Target, a bacterial nuclease: MAMTPEGKVKKKIVEQLKALGCYYFFPATGGYGKSGVPDIVGCYNGKFFGIECKAGKNTPTALQEKNLREISEAYGIACVVNEDNMNDIKQILGG

Starting design, a 65-residue minibinder: MDASQREARREVRRLRRRLRHADTMSPREVMALRRRLRLEINLFRMYAKKNGDEGEDIDADDDAD

Backbone model:
């Protein structure tokens, strides 16, 4: 899919992840892997995190919600990020 | 209506109820519940924005939207 508005949100997130020194990557989508995984996953200060990227009024699918909640239940940090909170990554990951 | 919005609201209320008894939990458990609560508030607010309910207080009574 095109990296238009959502790609810009993702780019802004990645700039902050780099500045924080996070380990992160972009899970592959499609194929035989787990579906609905967050767009960005990684580790910061020993905590697994998953970030779902959205643009405008778009919201997670039910499968994306399920993955975010499972991350949280496993004591990780899970969030959805769009233009409204895309500059808050340090706060989101650090508390 | 939006089942996802209702689910997030239900989870926020459930997690707040559990956190009333935080004195019976370890600091790690409390922190995990607070992170989960933050996620559910995050989800609720996104669905409320999608559905035109941005002025709706997350502490408001349950709606059958």
């Amino acid at each position: 899919m095109a990296m238009t508005p959502e790609g810009k949100v993702k780019k802004k997130i990645v700039e902050q992840l780099k500045a924080l020194g996070c380990y992160y990557f972009f899970p592959a989508t499609g194929g035989y892997g787990k579906s609905g995984v967050p767009d960005i996953v990684g580790c910061y200060n020993g905590k697994f995190f998953g970030i779902e990227c959205k643009a405008g009024k778009n919201t997670p699918t039910a499968l994306q919600e399920k993955n975010l909640r499972e991350i949280s239940e496993a004591y990780g940090i899970a969030c959805v990020v769009n233009e409204d909170n895309m500059n808050d990554i340090k706060q989101i990951l650090g508390g | 209506m939006d089942a996802s919005q209702r689910e997030a609201r239900r989870e926020v209320r459930r997690l707040r109820r559990r956190l009333r008894h935080a004195d019976t939990m370890s600091p790690r458990e409390v922190m995990a519940l607070r992170r989960r609560l933050r996620l559910e508030i995050n989800l609720f607010r996104m669905y409320a924005k999608k559905n035109g309910d941005e002025g709706e207080d997350i502490d408001a009574d349950d709606d059958a939207d």

The site centres on a target strand, Ile77 to Val80, and a helix bearing Glu65, Leu68, Arg69 and Glu73, with loops supplying Thr59, Tyr75 and Asp84. The binder lays its second helix across this surface, and swaps fall in that helix unless noted.

All structures and binding changes here are computed, not measured. Each round alters the parent sequence, meaning the best design so far, and its swaps are carried forward only where stated.

Round 1. Would Leu39Lys with Tyr47Gln make predicted binding worse or better?

Result: Far worse. In the parent sequence, Leu39 rests against target Leu68, Arg69 and Ala78, while Tyr47 hydrogen-bonds to target Glu65 and the Pro60 backbone. The variant cannot be placed reliably. A positive charge in a leucine's niche is a plausible cause, though either swap could be responsible.

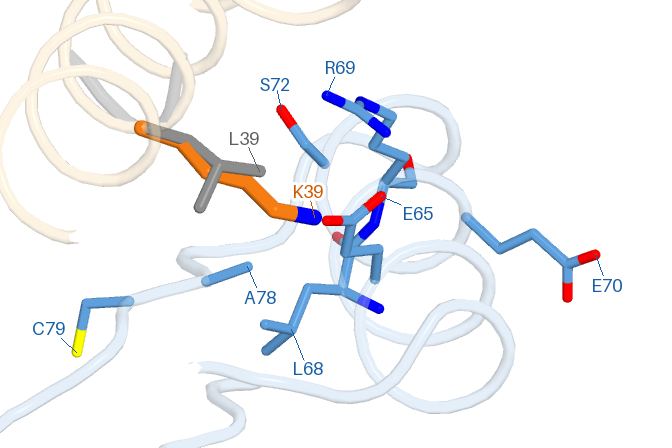
Leu39Lys overlaid on the parent's pose near target Leu68, Arg69 and Ala78, with the old side chain gray, the new orange and the target blue. Each close-up shows one of several predicted models, with close polar atoms joined by dashes; the description keeps to bonds found in a majority of the models.

Round 2. Judge the Tyr47Met, Lys49Ile variant: does modelled binding drop?

Result: No, it holds about steady. Met47 touches target Glu65 without the tyrosine's hydrogen bonds, and Ile49 stays against target Lys57 but loses the salt bridge to Asp84. Those polar links seem dispensable in this pairing.

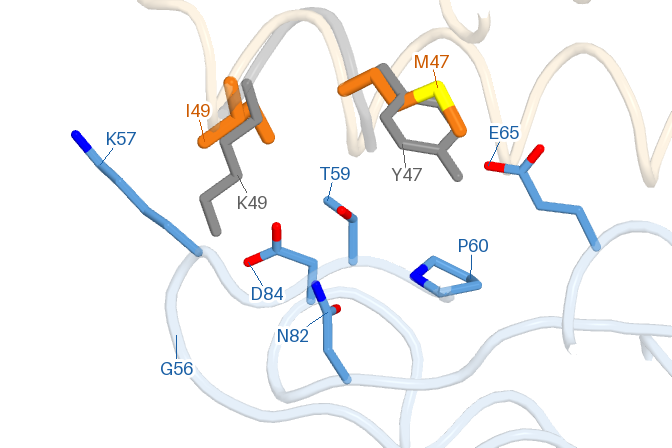
Tyr47Met and Lys49Ile with target Lys57, Glu65 and Asp84.

Round 3. How do Arg35Tyr and Met46Gln affect the computed bound state?

Result: It is destabilised. Tyr35 removes a positive charge near target Lys47 and still meets Ile77. Gln46 hydrogen-bonds to target Asn82 but gives up methionine's contacts with Lys54 and Thr59, so lost nonpolar packing may outweigh the gains.

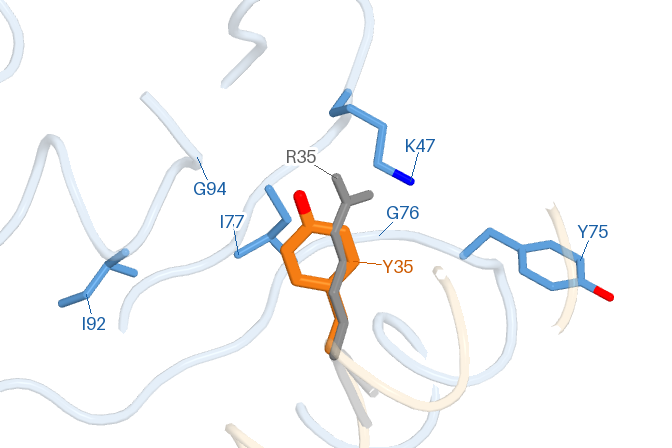
Arg35Tyr with target Lys47, Tyr75 and Ile77.

Round 4. If the parent sequence acquires Ser4Tyr and Leu39Val, which way does predicted binding move?

Result: Downward. Position 4, in the first helix, goes from grazing target Glu65 to having no consistent partner. Val39 keeps target Ala78 but loses Leu68 and Arg69, suggesting that valine, one carbon shorter, underfills the space.

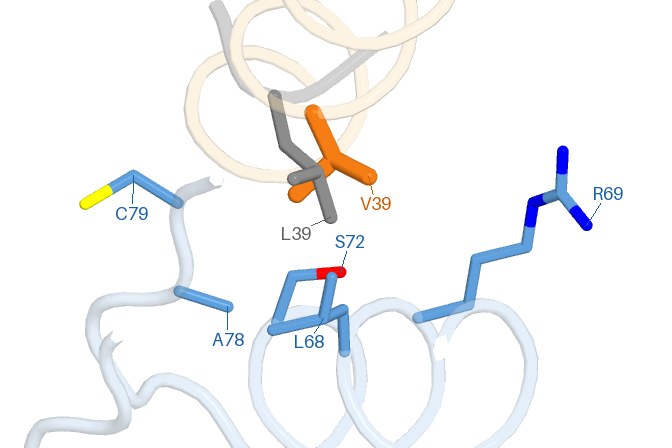
Leu39Val with target Leu68, Arg69 and Ala78.

Round 5. Is the Arg35His, Leu39Trp variant expected to keep, gain or lose binding?

Result: It is expected to lose a great deal. His35 leaves target Ile77 and only brushes Ile92. Trp39 has the same neighbours as leucine, but its bulky rings may fit them poorly.

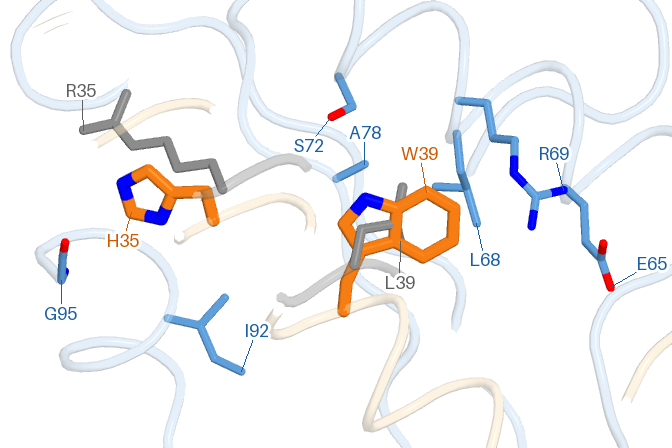
Leu39Trp and Arg35His with target Leu68, Arg69, Ala78 and Ile92.

Round 6. Would Met31Ala with Ala32Ile make modelled binding worse or better?

Result: Better, and both swaps enter the parent sequence. Ala31 meets target Tyr75, whereas methionine had no stable contact, and Ile32 reaches target Glu73 as well as Tyr75. Binder Arg35 also settles against target Tyr75 and Gly76. Closer packing around the tyrosine ring probably explains the gain.

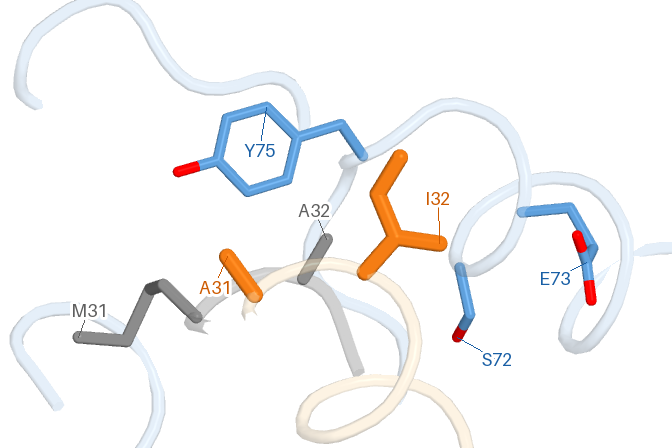
Ala32Ile and Met31Ala with target Ser72, Glu73 and Tyr75.

Round 7. Judge Tyr47Arg with Lys49Leu: does predicted binding drop?

Result: Yes, it drops. Arg47 keeps the hydrogen bond to target Pro60 and forms a salt bridge with Glu65. Leu49 touches target Lys57 but forfeits the links to Gly56 and Asp84. Since round 2 tolerates losing this lysine, the arginine may share the blame despite its new charge pair.

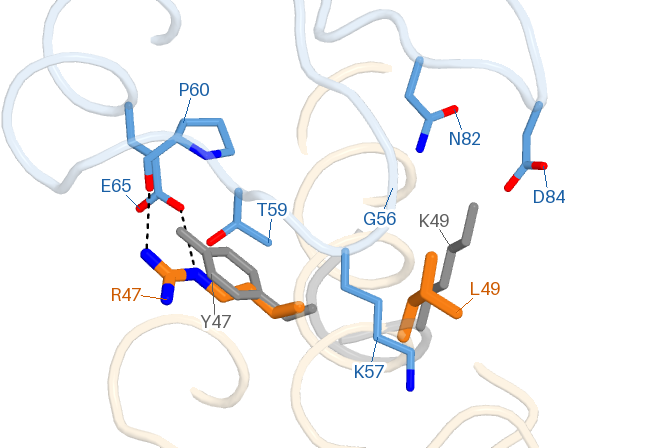
Tyr47Arg and Lys49Leu with target Gly56, Pro60, Glu65 and Asp84.

Round 8. What do Ile32Ala and Met46Ile do to the modelled bound state?

Result: It is essentially unaltered. Ala32 loses target Glu73, and binder residues 31 and 35 let go of target Tyr75. Ile46 keeps target Val80 and trades Lys54 and Asn82 for Thr59. A loss and a gain may be cancelling.

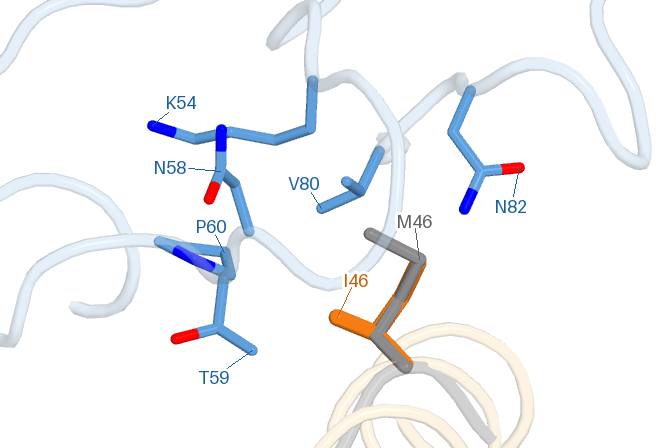
Met46Ile with target Lys54, Thr59, Val80 and Asn82.

Round 9. If the parent sequence takes on Arg36Gln and Glu40Ala, where does computed binding go?

Result: It stays roughly flat. Gln36 still touches target Glu73 but cannot form a salt bridge, and Ala40 abandons the bridge to target Arg69. Binder Leu43 gains contact with target Glu65. The bridges may be worth little, as is common where water competes for the charges.

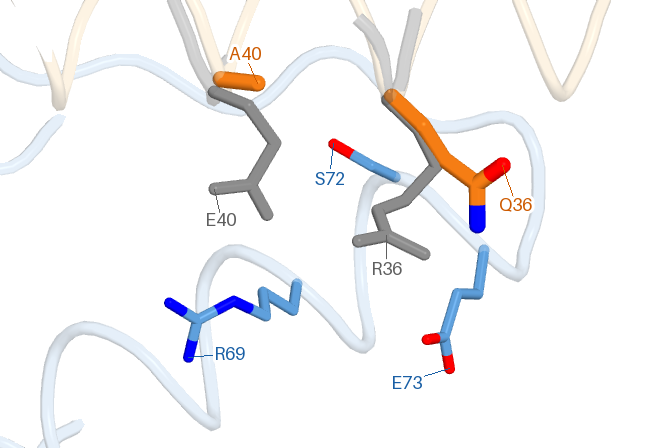
Arg36Gln and Glu40Ala with target Arg69, Ser72 and Glu73.

Round 10. Should we expect Arg35Lys with Leu39Met to keep, gain or lose binding?

Result: A loss is predicted. Lys35 bonds to the target backbone at Ile92 and Gly94 instead of Tyr75 and Gly76, and several contacts gained in round 6 disappear. Met39 exchanges target Arg69 for Cys79. Both swaps are chemically mild, yet both change partners.

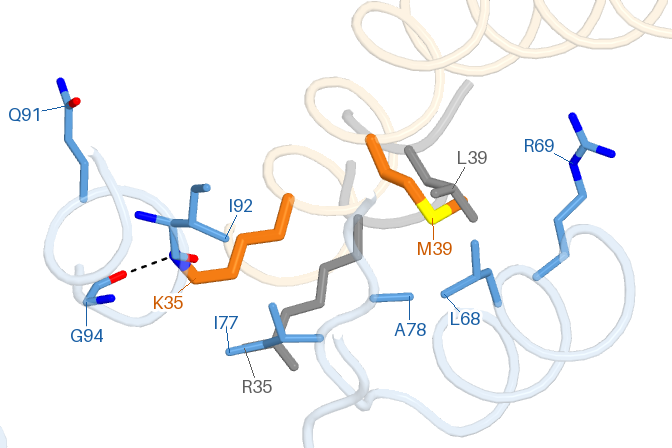
Arg35Lys and Leu39Met with target Leu68, Arg69, Ile77 and Ile92.

Round 11. Would Glu40Asp with Asn42Tyr leave predicted binding worse or better?

Result: Much worse. Asp40 retains the salt bridge to target Arg69, though not the packing. Tyr42 leans on target Cys79 and loses asparagine's hydrogen bond to the Val80 backbone. That looks the likelier cause, since a small amide can pair with a strand where a large ring may not fit.

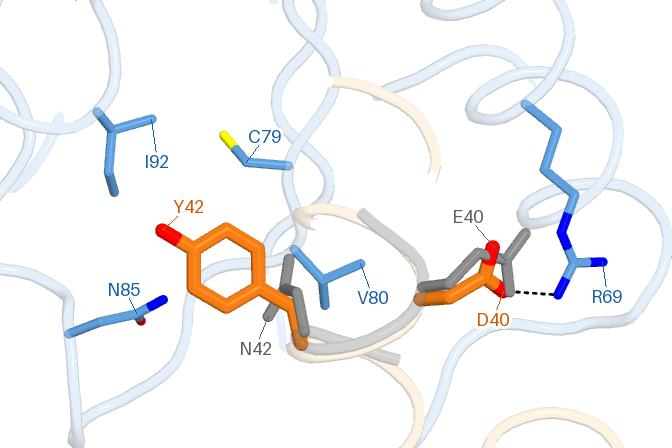
Asn42Tyr and Glu40Asp with target Arg69, Cys79 and Val80.

Round 12. Judge the Arg35Met, Met46Ile variant: does computed binding drop?

Result: No, it climbs, and both swaps are kept. Met35 gives up arginine's backbone hydrogen bonds but lies against target Ser72, Tyr75 and Ile77, with no charge to repel Lys47. Ile46 again meets target Thr59 and Val80. Charge relief and nonpolar packing could both contribute.

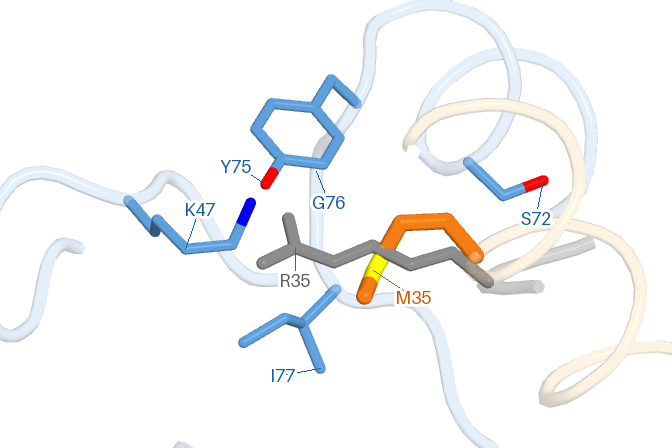
Arg35Met with target Lys47, Ser72, Tyr75 and Ile77.

Round 13. How would you describe the effect of Ala31Phe and Ile32Ser on the predicted bound state?

Result: It is destabilised. Phe31 contacts target Lys47 instead of Tyr75, while Ser32 keeps target Tyr75 but loses Glu73. Binder Met35 also comes away from target Ser72 and Tyr75, so the cluster around the tyrosine appears to loosen.

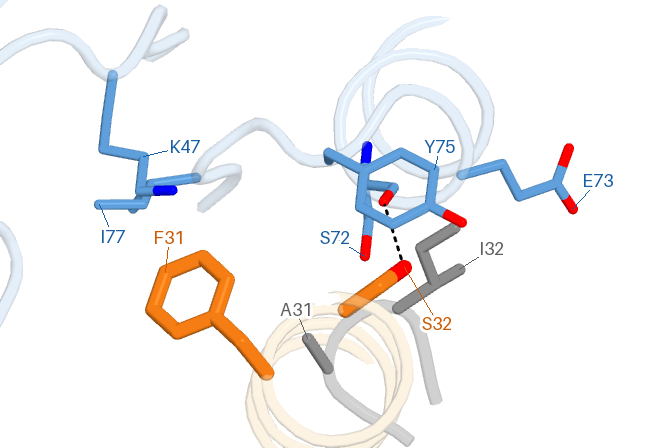
Ile32Ser and Ala31Phe with target Lys47, Glu73 and Tyr75.

Round 14. With Arg38Tyr and Ile46Tyr added to the parent sequence, which way would modelled binding move?

Result: Sharply downward. Tyr38 loses arginine's hydrogen bond to the target Ile92 backbone and only skims the surface. Tyr46 keeps target Thr59 and Val80, while binder Lys49 loses its bond to target Gly56. Crowding is possible, but the contacts do not fully explain so large a fall.

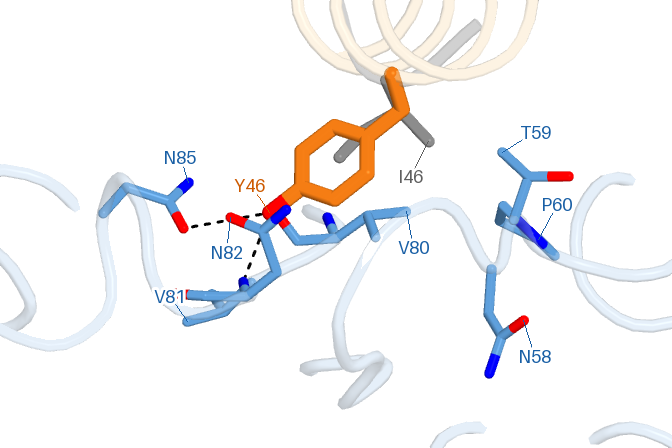
Ile46Tyr with target Thr59, Val80 and Asn82.

Round 15. Is Arg36Ile with Glu40Arg expected to keep, gain or lose binding?

Result: A heavy loss is expected. The parent's salt bridges to target Glu73 and Arg69 can no longer form, and no dependable bound arrangement emerges. Round 9 tolerates losing both, which points to the incoming residues, perhaps Arg40 repelling target Arg69.

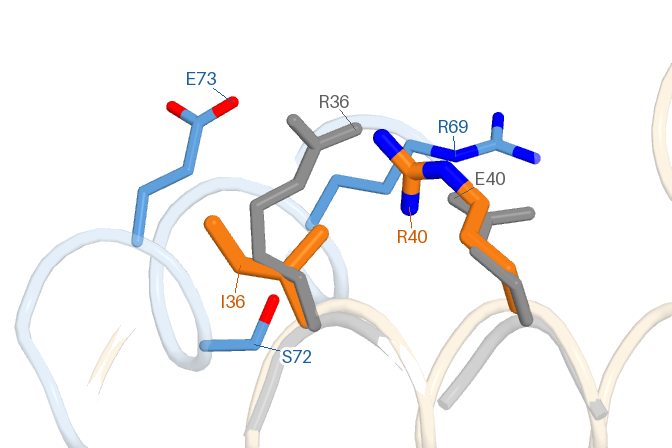
Glu40Arg and Arg36Ile overlaid on the parent's pose near target Arg69 and Glu73.

Round 16. Would Arg38Phe with Glu40Ala make computed binding worse or better?

Result: Better, and the parent sequence takes both. Phe38 replaces a backbone hydrogen bond with packing against target Cys79 and Ile92, nonpolar partners that suit its ring. Ala40 drops the bridge to target Arg69, while binder Leu43 gains target Glu65 and binder Lys49 pairs with target Glu83. The benefit cannot be assigned to one swap.

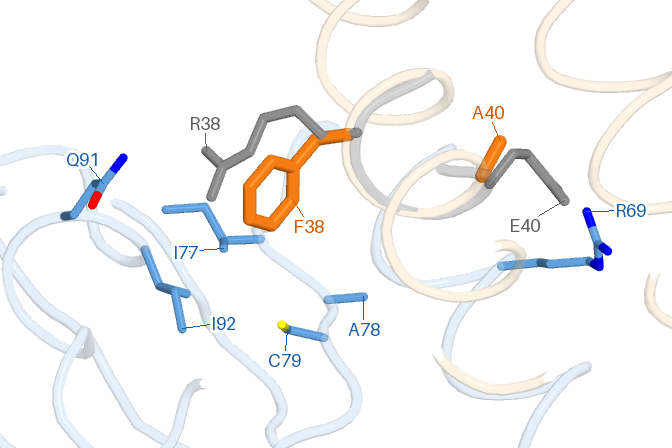
Arg38Phe and Glu40Ala with target Arg69, Cys79 and Ile92.

Round 17. Judge Leu39Val with Tyr47Phe: does predicted binding drop?

Result: Yes, steeply. In the parent sequence, Leu39 spans target Leu68, Arg69 and Ala78, and Tyr47 touches target Thr59. The variant's placement is too uncertain to read contacts from. Valine also features in the round 4 loss, making it a suspect, though the missing tyrosine hydroxyl may matter too.

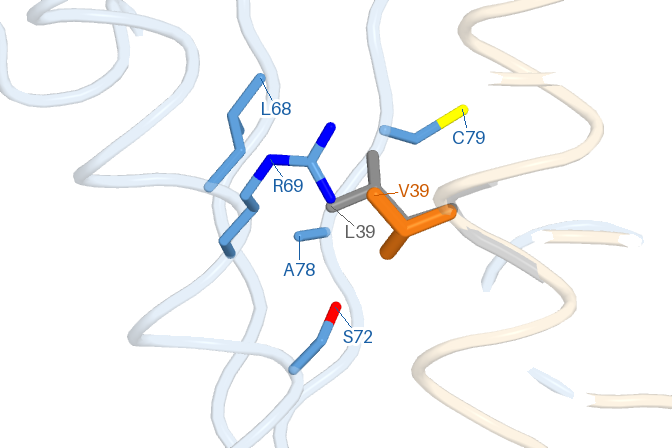
Leu39Val overlaid on the parent's pose near target Leu68, Arg69 and Ala78.

Round 18. What is the impact of Met35Leu and Phe38Arg on the modelled bound state?

Result: It is about the same. Leu35 keeps target Tyr75 but not Ser72. Arg38 trades ring packing for its former bond to target Ile92, and binder Tyr47 regains its bond to target Pro60. Position 38 seems able to work in either way.

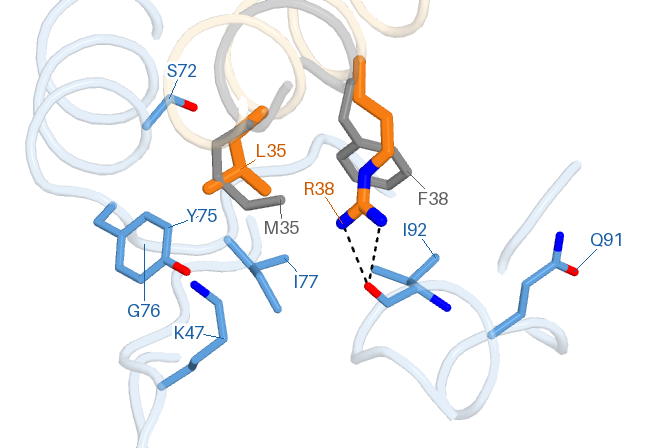
Met35Leu and Phe38Arg with target Ser72, Tyr75 and Ile92.

The best design comes from round 16 and is predicted to bind far better than the start, with a confidently modelled interface. It carries Met31Ala, Ala32Ile, Arg35Met, Arg38Phe, Glu40Ala and Met46Ile.

Final sequence: MDASQREARREVRRLRRRLRHADTMSPREVAILRMRLFLAINLFRIYAKKNGDEGEDIDADDDAD

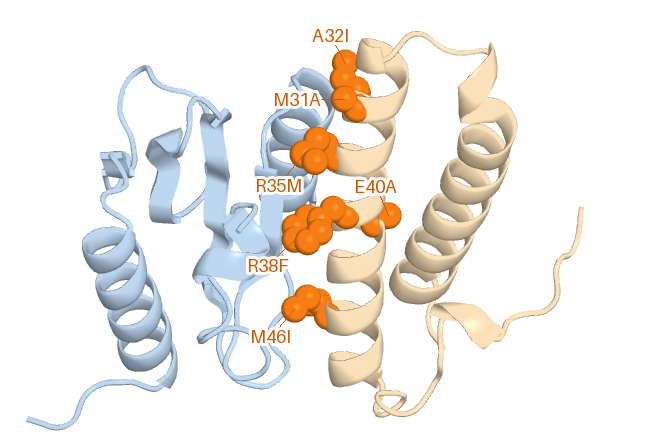
The final complex, target pale blue and binder pale orange, with side chains changed from the start as orange spheres.

Because the swaps come in pairs, preferences at single positions remain inferences. At the centre of the binder's helix, the predictions favor Leu39 against target Leu68, Arg69 and Ala78, and Asn42 bonded to the target Val80 backbone. Around target Tyr75 they favor a nonpolar cluster: small Ala31, branched Ile32, and methionine or leucine at 35. Phe38 suits target Cys79 and Ile92, with arginine a workable alternative, and Ile46 suits target Thr59 and Val80. Binder Tyr47 and Lys49 are reasonable to retain, while the salt bridges from 36 and 40 appear optional.

The predictions argue against replacing binder Leu39, whether with something smaller, larger, more flexible or charged. They also disfavor designs with bulky rings at 31, 42 or 46, tyrosine at 38, polar side chains at 32 or 46, or a positive charge at 40 facing target Arg69.